# Binding an exposed strand of Sm D2

An exposed β-strand poses a mixed chemical problem. Its backbone offers hydrogen bonds that demand precise alignment, while the side chains around it range from oily to charged. The site considered here, on the spliceosomal small nuclear ribonucleoprotein Sm D2, combines such a strand with a neighbouring helix and polar loops. Variants of a 92-residue minibinder were ranked against it. All structures and binding effects described here were computed, and none was measured.

Target sequence: MSRPMDEDTNQGGKNEEEEFNTGPLSVLMMSVKNNTQVLINCRNNKKLLGRVRAFDRHCNMVLENVREMWTEVPKTGKGKKKAQPVNKDRFISKMFLRGDSVIIVLRNPK

Starting binder: SLPIYRVKIKPGKLGEYELEIYQEGSDKPIVFALVRDRESIIRLLREAGRDPDKPYEITLEEAIEKLASFDDPNSKQIAESLQKLLDFLQNQ

Predicted starting complex, target first:
Amino acid sequence: MSRPMDEDTNQGGKNEEEEFNTGPLSVLMMSVKNNTQVLINCRNNKKLLGRVRAFDRHCNMVLENVREMWTEVPKTGKGKKKAQPVNKDRFISKMFLRGDSVIIVLRNPK
Amino acid sequence: SLPIYRVKIKPGKLGEYELEIYQEGSDKPIVFALVRDRESIIRLLREAGRDPDKPYEITLEEAIEKLASFDDPNSKQIAESLQKLLDFLQNQ
Repeated sequence: MSRPMDEDTNQGGKNEEEEFNTGPLSVLMMSVKNNTQVLINCRNNKKLLGRVRAFDRHCNMVLENVREMWTEVPKTGKGKKKAQPVNKDRFISKMFLRGDSVIIVLRNPK
Repeated sequence: SLPIYRVKIKPGKLGEYELEIYQEGSDKPIVFALVRDRESIIRLLREAGRDPDKPYEITLEEAIEKLASFDDPNSKQIAESLQKLLDFLQNQ
């Protein structure tokens, strides 16, 4: 029962895991395996700091414990003074992120 | 003196790029990045006269400078993210 056929039956899962461990998607796989944070820049000028629970080859993701961060410039209704940018954030316990919204993902450097 | 960081740019199977960031003199990456916006990296590689399908190595500071110089908002967002990383690394 230690024949290559048993090993071949299991290699589908191992080959996919090895592929994700050695390529660009390893950024996401390591977050799943080690429960570590990633920083994600999205096309809507929002940054997400969170943990990857699941992902696919197209970078569609389920994220957990997400800090969503962005900057707003308040509208000036009166006066001549330019408004200062304001940093905003919110907490999202779990979310789905479409891969086509993703520009860059960094593993959070400790 | 400030440490120098380098970036190894590696193409992926689906047209994305992996960045391996490491300190000069070390052969072990300290940060990994996945870049989905392939056009920003292709432009960087072509400006350096490099084949987009082959690995290339550049300093982190130069990569930031070049990406920030492009007239593309995605390239500037990548540069901003890398600049924040560089600031973090230099403040340790």

In the starting model, the binder's third strand paired with the target strand running from I103 to R107. The binder's second strand lay against target P24, and its third helix stretched from target I103 to P109 and K110. Each step made one or more swaps in the template, meaning the best binder so far, and was judged against it.

## The target helix and the surrounding rim

In the K13R variant, predicted recognition of the target was intact. Binder K13, in a loop, had formed a salt bridge with target E19, and arginine kept that bridge while adding some packing against the same residue. Either positive side chain apparently served, and the template was unchanged.

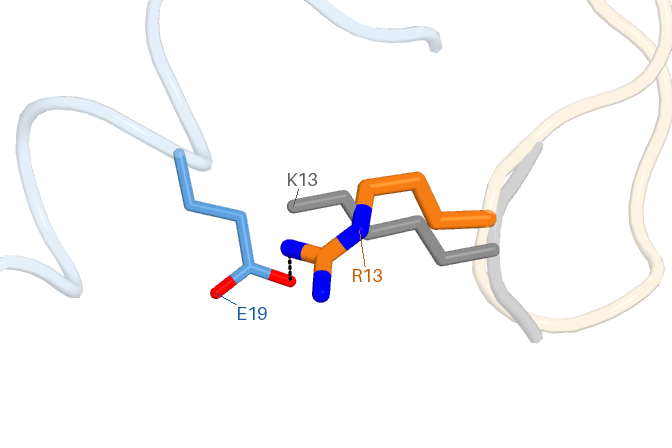
K13R beside target E19, with the old side chain gray, the new one orange and the target blue. These views use one predicted model apiece and draw its polar contacts as dashes; a bond that most other predictions lack is treated as absent in the text.

The L34V+E80D step gave a binder predicted to be far looser than the template. Binder L34, on the third strand, had nestled among target P24, V27, L28 and V105, while binder E80, on the third helix, paired with target K47. The variant could not be placed reliably on the target. Both swaps shortened a side chain, so lost reach was a plausible cause, but their effects could not be separated.

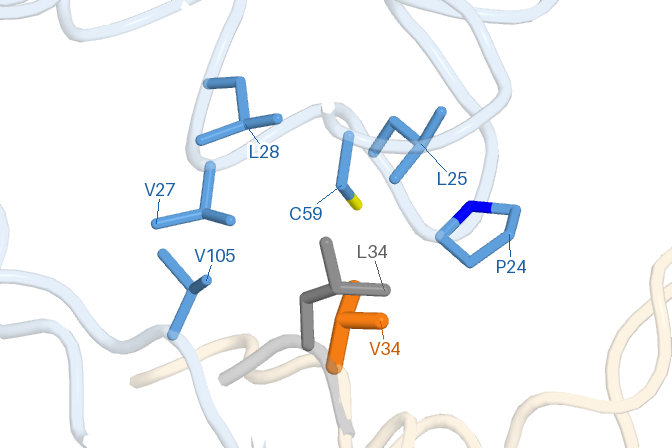
L34V among target P24, L25, V27, L28, C59 and V105.

Introduced into the binder's second strand, E16D was a setback for predicted binding. The glutamate had rested against target P24, and the aspartate variant had no dependable binding geometry. Losing a methylene group may have reduced the nonpolar surface available to the proline ring.

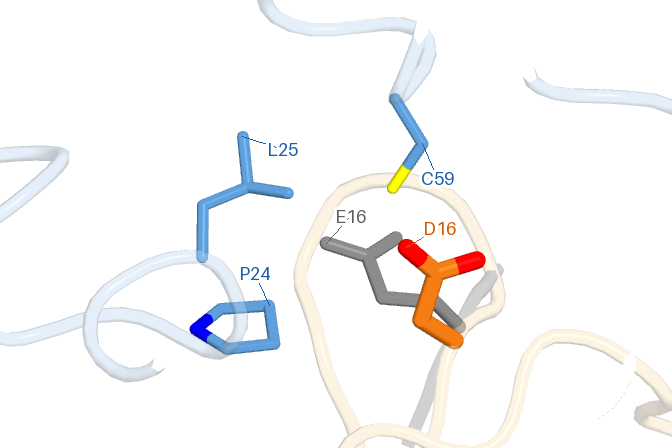
E16D near target P24, L25 and C59.

## The binder's third helix and tail

The computed effect of Q92Y on binding was a large reduction. The binder's terminal glutamine had made no lasting contact with the target, yet with tyrosine there the arrangement of the complex became uncertain. The contacts did not explain this result, and the starting design remained the template.

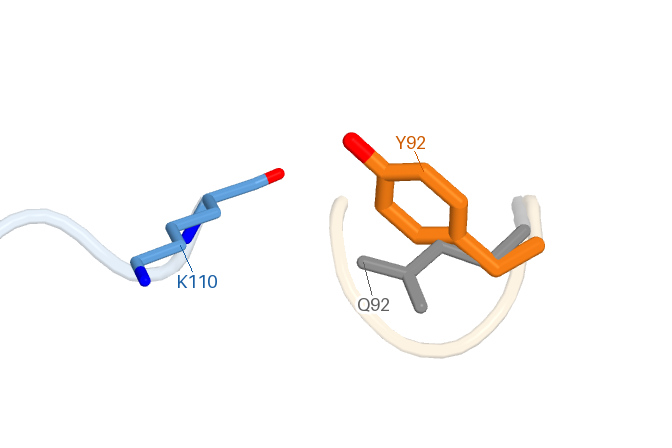
Q92Y near target K110, with the variant laid onto the earlier design's pose.

In the L85E variant, modelled recognition was far better, and it became the template. Leucine on the binder's third helix had leaned on target P109, whereas glutamate only grazed target L106 and N108. Elsewhere, binder K13 and L14 gained contacts with target E19, although the salt bridge from binder D37 to target R43 was among several interactions lost. Removing the leucine may have let the binder settle differently, since the glutamate's own slight contacts hardly accounted for the gain.

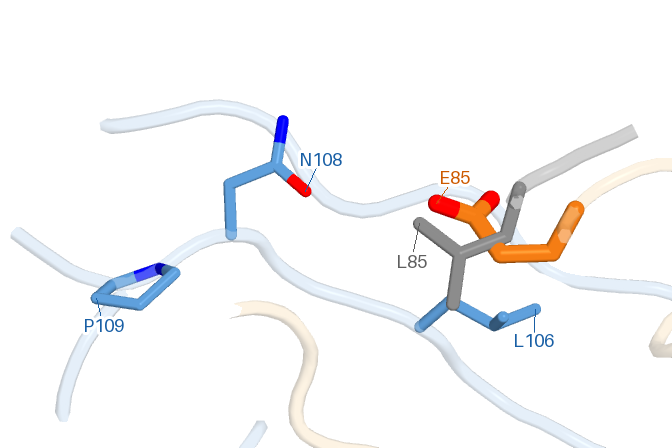
L85E beside target L106, N108 and P109.

Q77D left the binder likely looser than this template in the prediction, and was set aside. Glutamine on the third helix had hydrogen-bonded to target N45 and lain against target I103. Aspartate exchanged both contacts for a backbone hydrogen bond with target N41, and binder K13 and L14 lost contacts with target E19. A longer, neutral amide seemed better suited to this boundary between polar and oily surfaces.

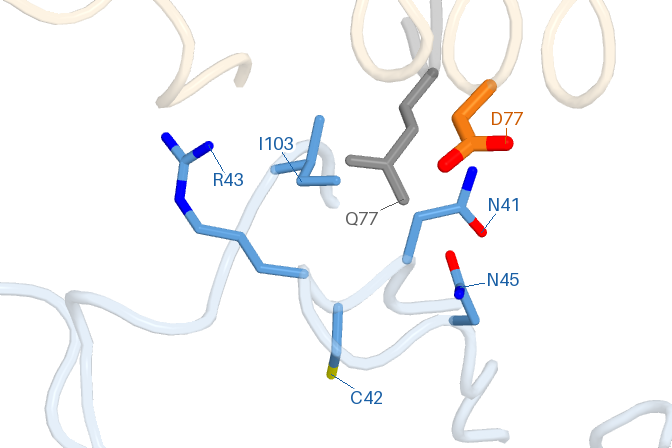
Q77D with target N41, C42, R43, N45 and I103.

## The end of the target strand

Placed in the binder's third strand, F32P was a predicted improvement for binding and was carried forward with L85E. Phenylalanine had touched target R107 and P109 and shared a backbone hydrogen bond with that arginine. Proline instead met V27 and M30 of the target, while binder V31 took up packing against target R107 and binder D37 regained its bridge to target R43. Proline cannot donate a backbone hydrogen bond and often disrupts strands, but here the redistributed contacts apparently outweighed that cost.

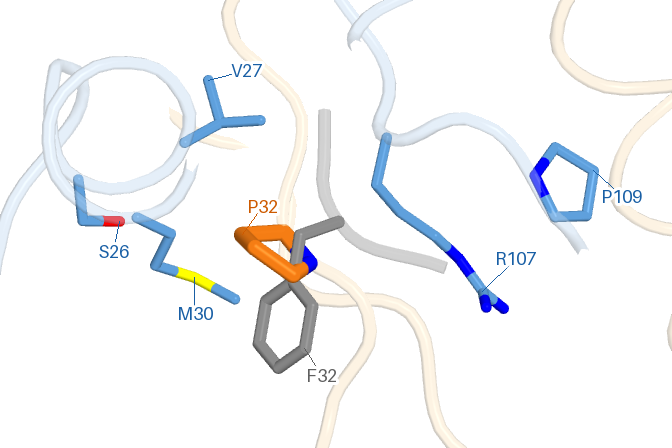
F32P with target S26, V27, M30, R107 and P109.

Judged against the new template, the effect of I21T+F88L was a large reduction in expected binding. Binder I21, on the second strand, had brushed target L106, and threonine made no stable contact. On the third helix, leucine kept the phenylalanine's contact with target P109 but not with target K110. A salt bridge that binder E85 had formed with target R107 in this template also disappeared. Both swaps removed nonpolar surface, and either could have been responsible.

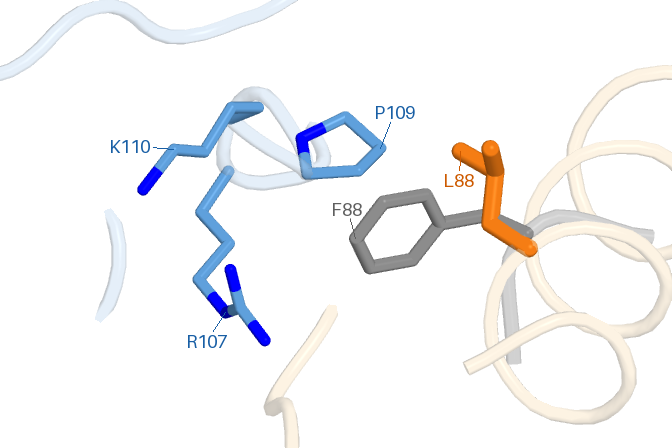
F88L beside target R107, P109 and K110.

In the I21F variant, computed recognition was essentially intact. The ring made fuller contact with target L106 than isoleucine had, and binder V31 reached target V27 and M30 as binder P32 withdrew from the former. The position evidently had room for a larger hydrophobic group, but the extra packing brought no clear advantage and the swap was not kept.

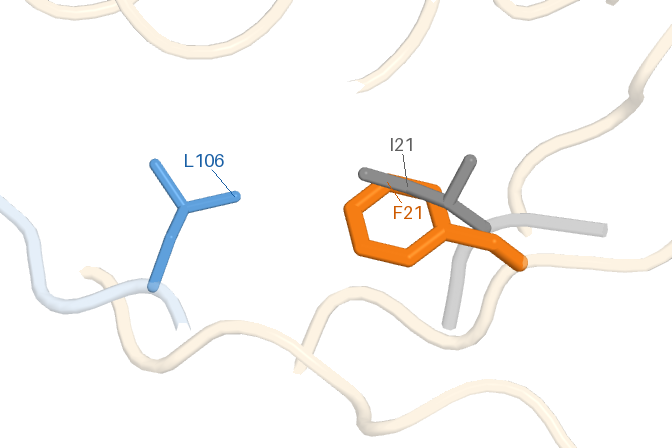
I21F beside target L106.

The I21M+E85A step produced a binder predicted to be on par with the template, which stayed in place. Methionine skimmed target L106 much as isoleucine had. Alanine gave up the salt bridge to target R107, but binder P32 gained packing and a backbone hydrogen bond with that arginine, presumably through the proline's carbonyl oxygen. One way of holding the arginine may have replaced another.

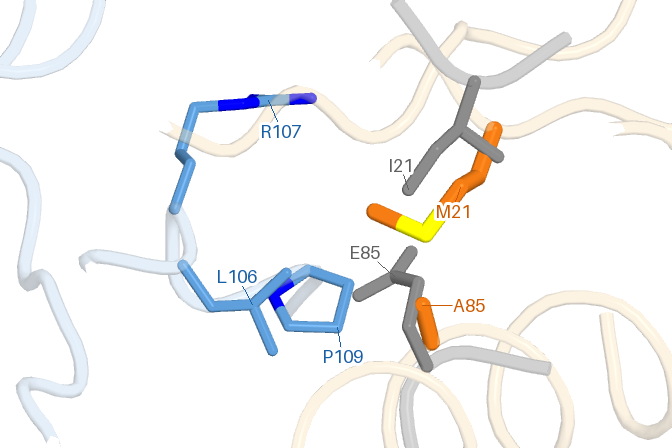
I21M+E85A with target L106, R107 and P109.

## The two faces of the paired strands

Introduced together, L34I+K84R made a neutral change to modelled binding and were not retained. Isoleucine preserved the backbone hydrogen bond to target V105 and the packing against target P24, L25 and C59, while trading side-chain contact with target L28 and V105 for V27. On the third helix, binder K84 had only just reached target K47, and arginine lay against target L39 instead. The pocket seemed to accept an isomer of leucine, although compensation between the swaps remained possible.

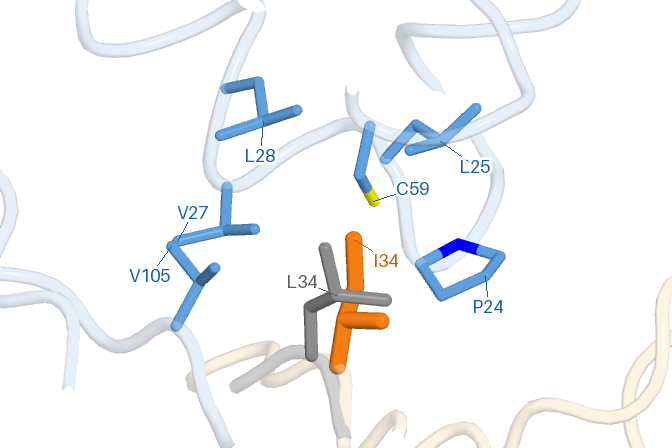
L34I among target P24, L25, V27, L28, C59 and V105.

The predicted effect of E85A alone was neutral, so the template kept its glutamate. Alanine settled against target L106 in place of the bridge to target R107, and binder I30 and P32 gained hydrogen bonds to that arginine. The negative charge thus appeared dispensable in this template. The earlier gain from L85E may have owed more to losing leucine than to adding an acid.

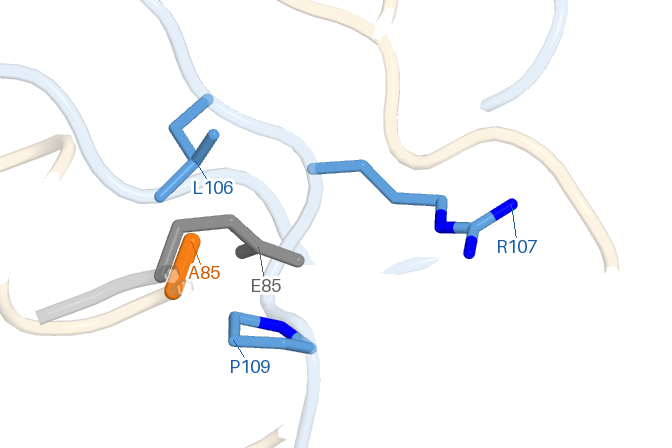
E85A beside target L106, R107 and P109.

In the V35Y variant, recognition was predicted to be far poorer. Valine on the binder's third strand had sat against target I104, within the paired segment, and no trustworthy placement emerged with tyrosine. A compact, β-branched side chain suits a strand, and the much larger phenol probably lacked room here.

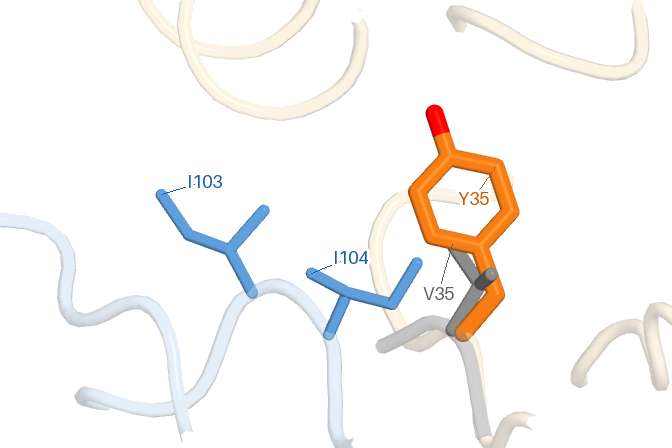
V35Y beside target I103 and I104.

With I78F, the binder was expected to be far looser than the template. Isoleucine on the third helix had covered both I103 and I104 of the target, whereas phenylalanine met only the latter. Binder L14 also lost target R57, and binder D37 lost its bridge to target R43. These scattered losses suggested that the rigid ring had shifted the binder on its site.

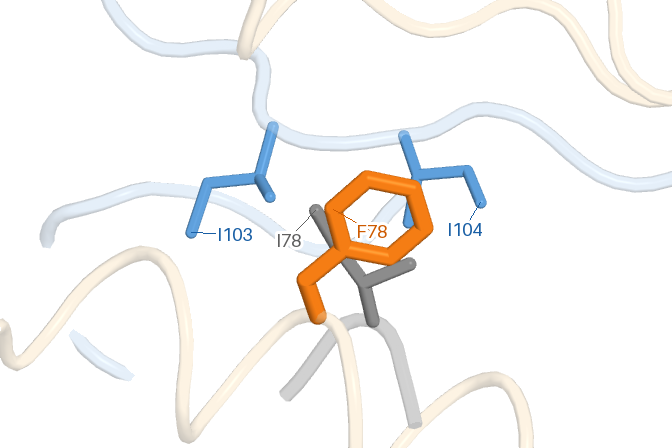
I78F beside target I103 and I104.

## The surface around target P24

Introduced into the third strand, L34Y was a large setback for computed binding, and the template was again unchanged. Tyrosine retained the backbone hydrogen bond to target V105 and most of the leucine's neighbours, but lost target L28. Binder L14 and E18 also parted from target R57 and G23, respectively. The pocket probably accommodated a bulky ring and its hydroxyl poorly, even though many contacts survived.

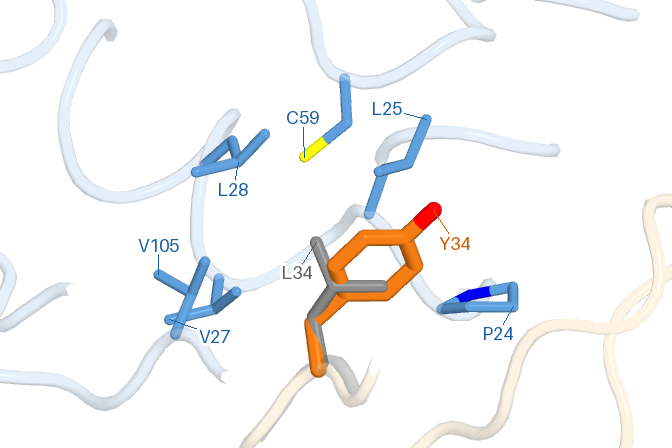
L34Y among target P24, L25, V27, L28, C59 and V105.

The effect of E18L+E85A on predicted binding was an improvement, and both swaps entered the template. Binder E18, on the second strand, had lain against target G23 and P24, and leucine kept only the proline contact. Binder A85 again exchanged the bridge to target R107 for packing against target L106, while binder K13 and L14 regained contacts with target E19. Because E85A alone had been neutral on the same template, the gain pointed to E18L, either by itself or in combination. Leucine could plausibly cover the proline without the cost of stripping water from a carboxylate.

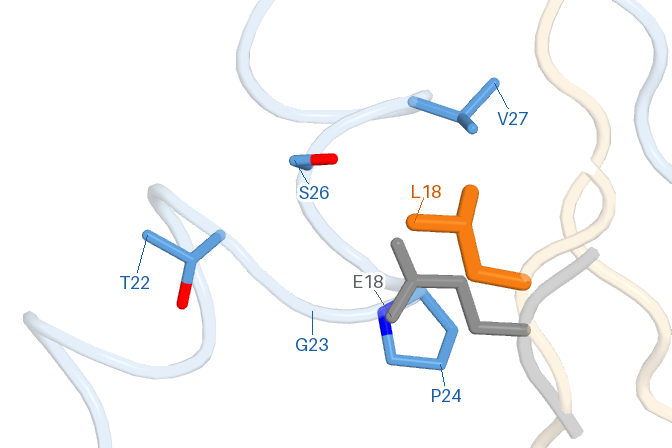
E18L with target T22, G23, P24, S26 and V27.

## The interface as a whole

The best design of the series differed from the start by E18L+F32P+L85A. It ranked far above the starting binder in predicted binding, and its interface was modelled with confidence.

Final binder: SLPIYRVKIKPGKLGEYLLEIYQEGSDKPIVPALVRDRESIIRLLREAGRDPDKPYEITLEEAIEKLASFDDPNSKQIAESLQKALDFLQNQ

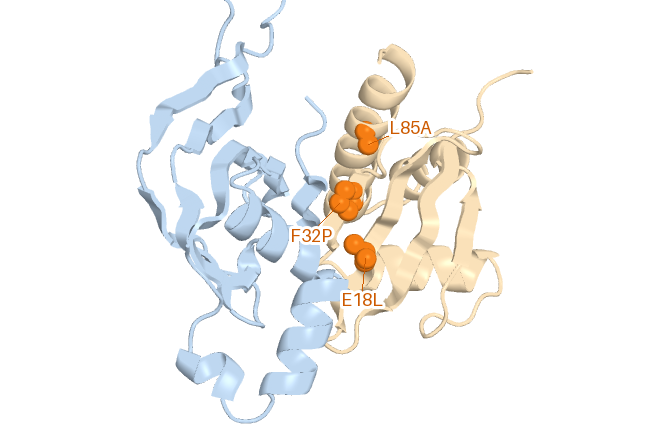
The final complex, with the target pale blue, the binder pale orange and the side chains that differ from the start as orange spheres.

The predictions favored a binder whose residues 32 to 37 paired with the backbone of target I103 to R107, with closely fitted aliphatic groups on either side. Binder position 34 suited leucine, or perhaps isoleucine, in the pocket beside the target helix, while binder V35 and I78 together covered target I103 and I104. The aromatic replacements tried at these three positions were strongly disfavored.

Around that core, the models favored leucine at binder position 18, proline at 32, and alanine or glutamate rather than leucine at 85. Binder position 13 accepted lysine or arginine, and 21 tolerated several sizeable hydrophobic groups. The predictions argued against shortening binder E16 or Q77 to aspartate and against a terminal tyrosine. Binder E80 and F88 seemed prudent to keep opposite the target's K47 and its P109–K110 loop, although each had been changed only alongside another swap.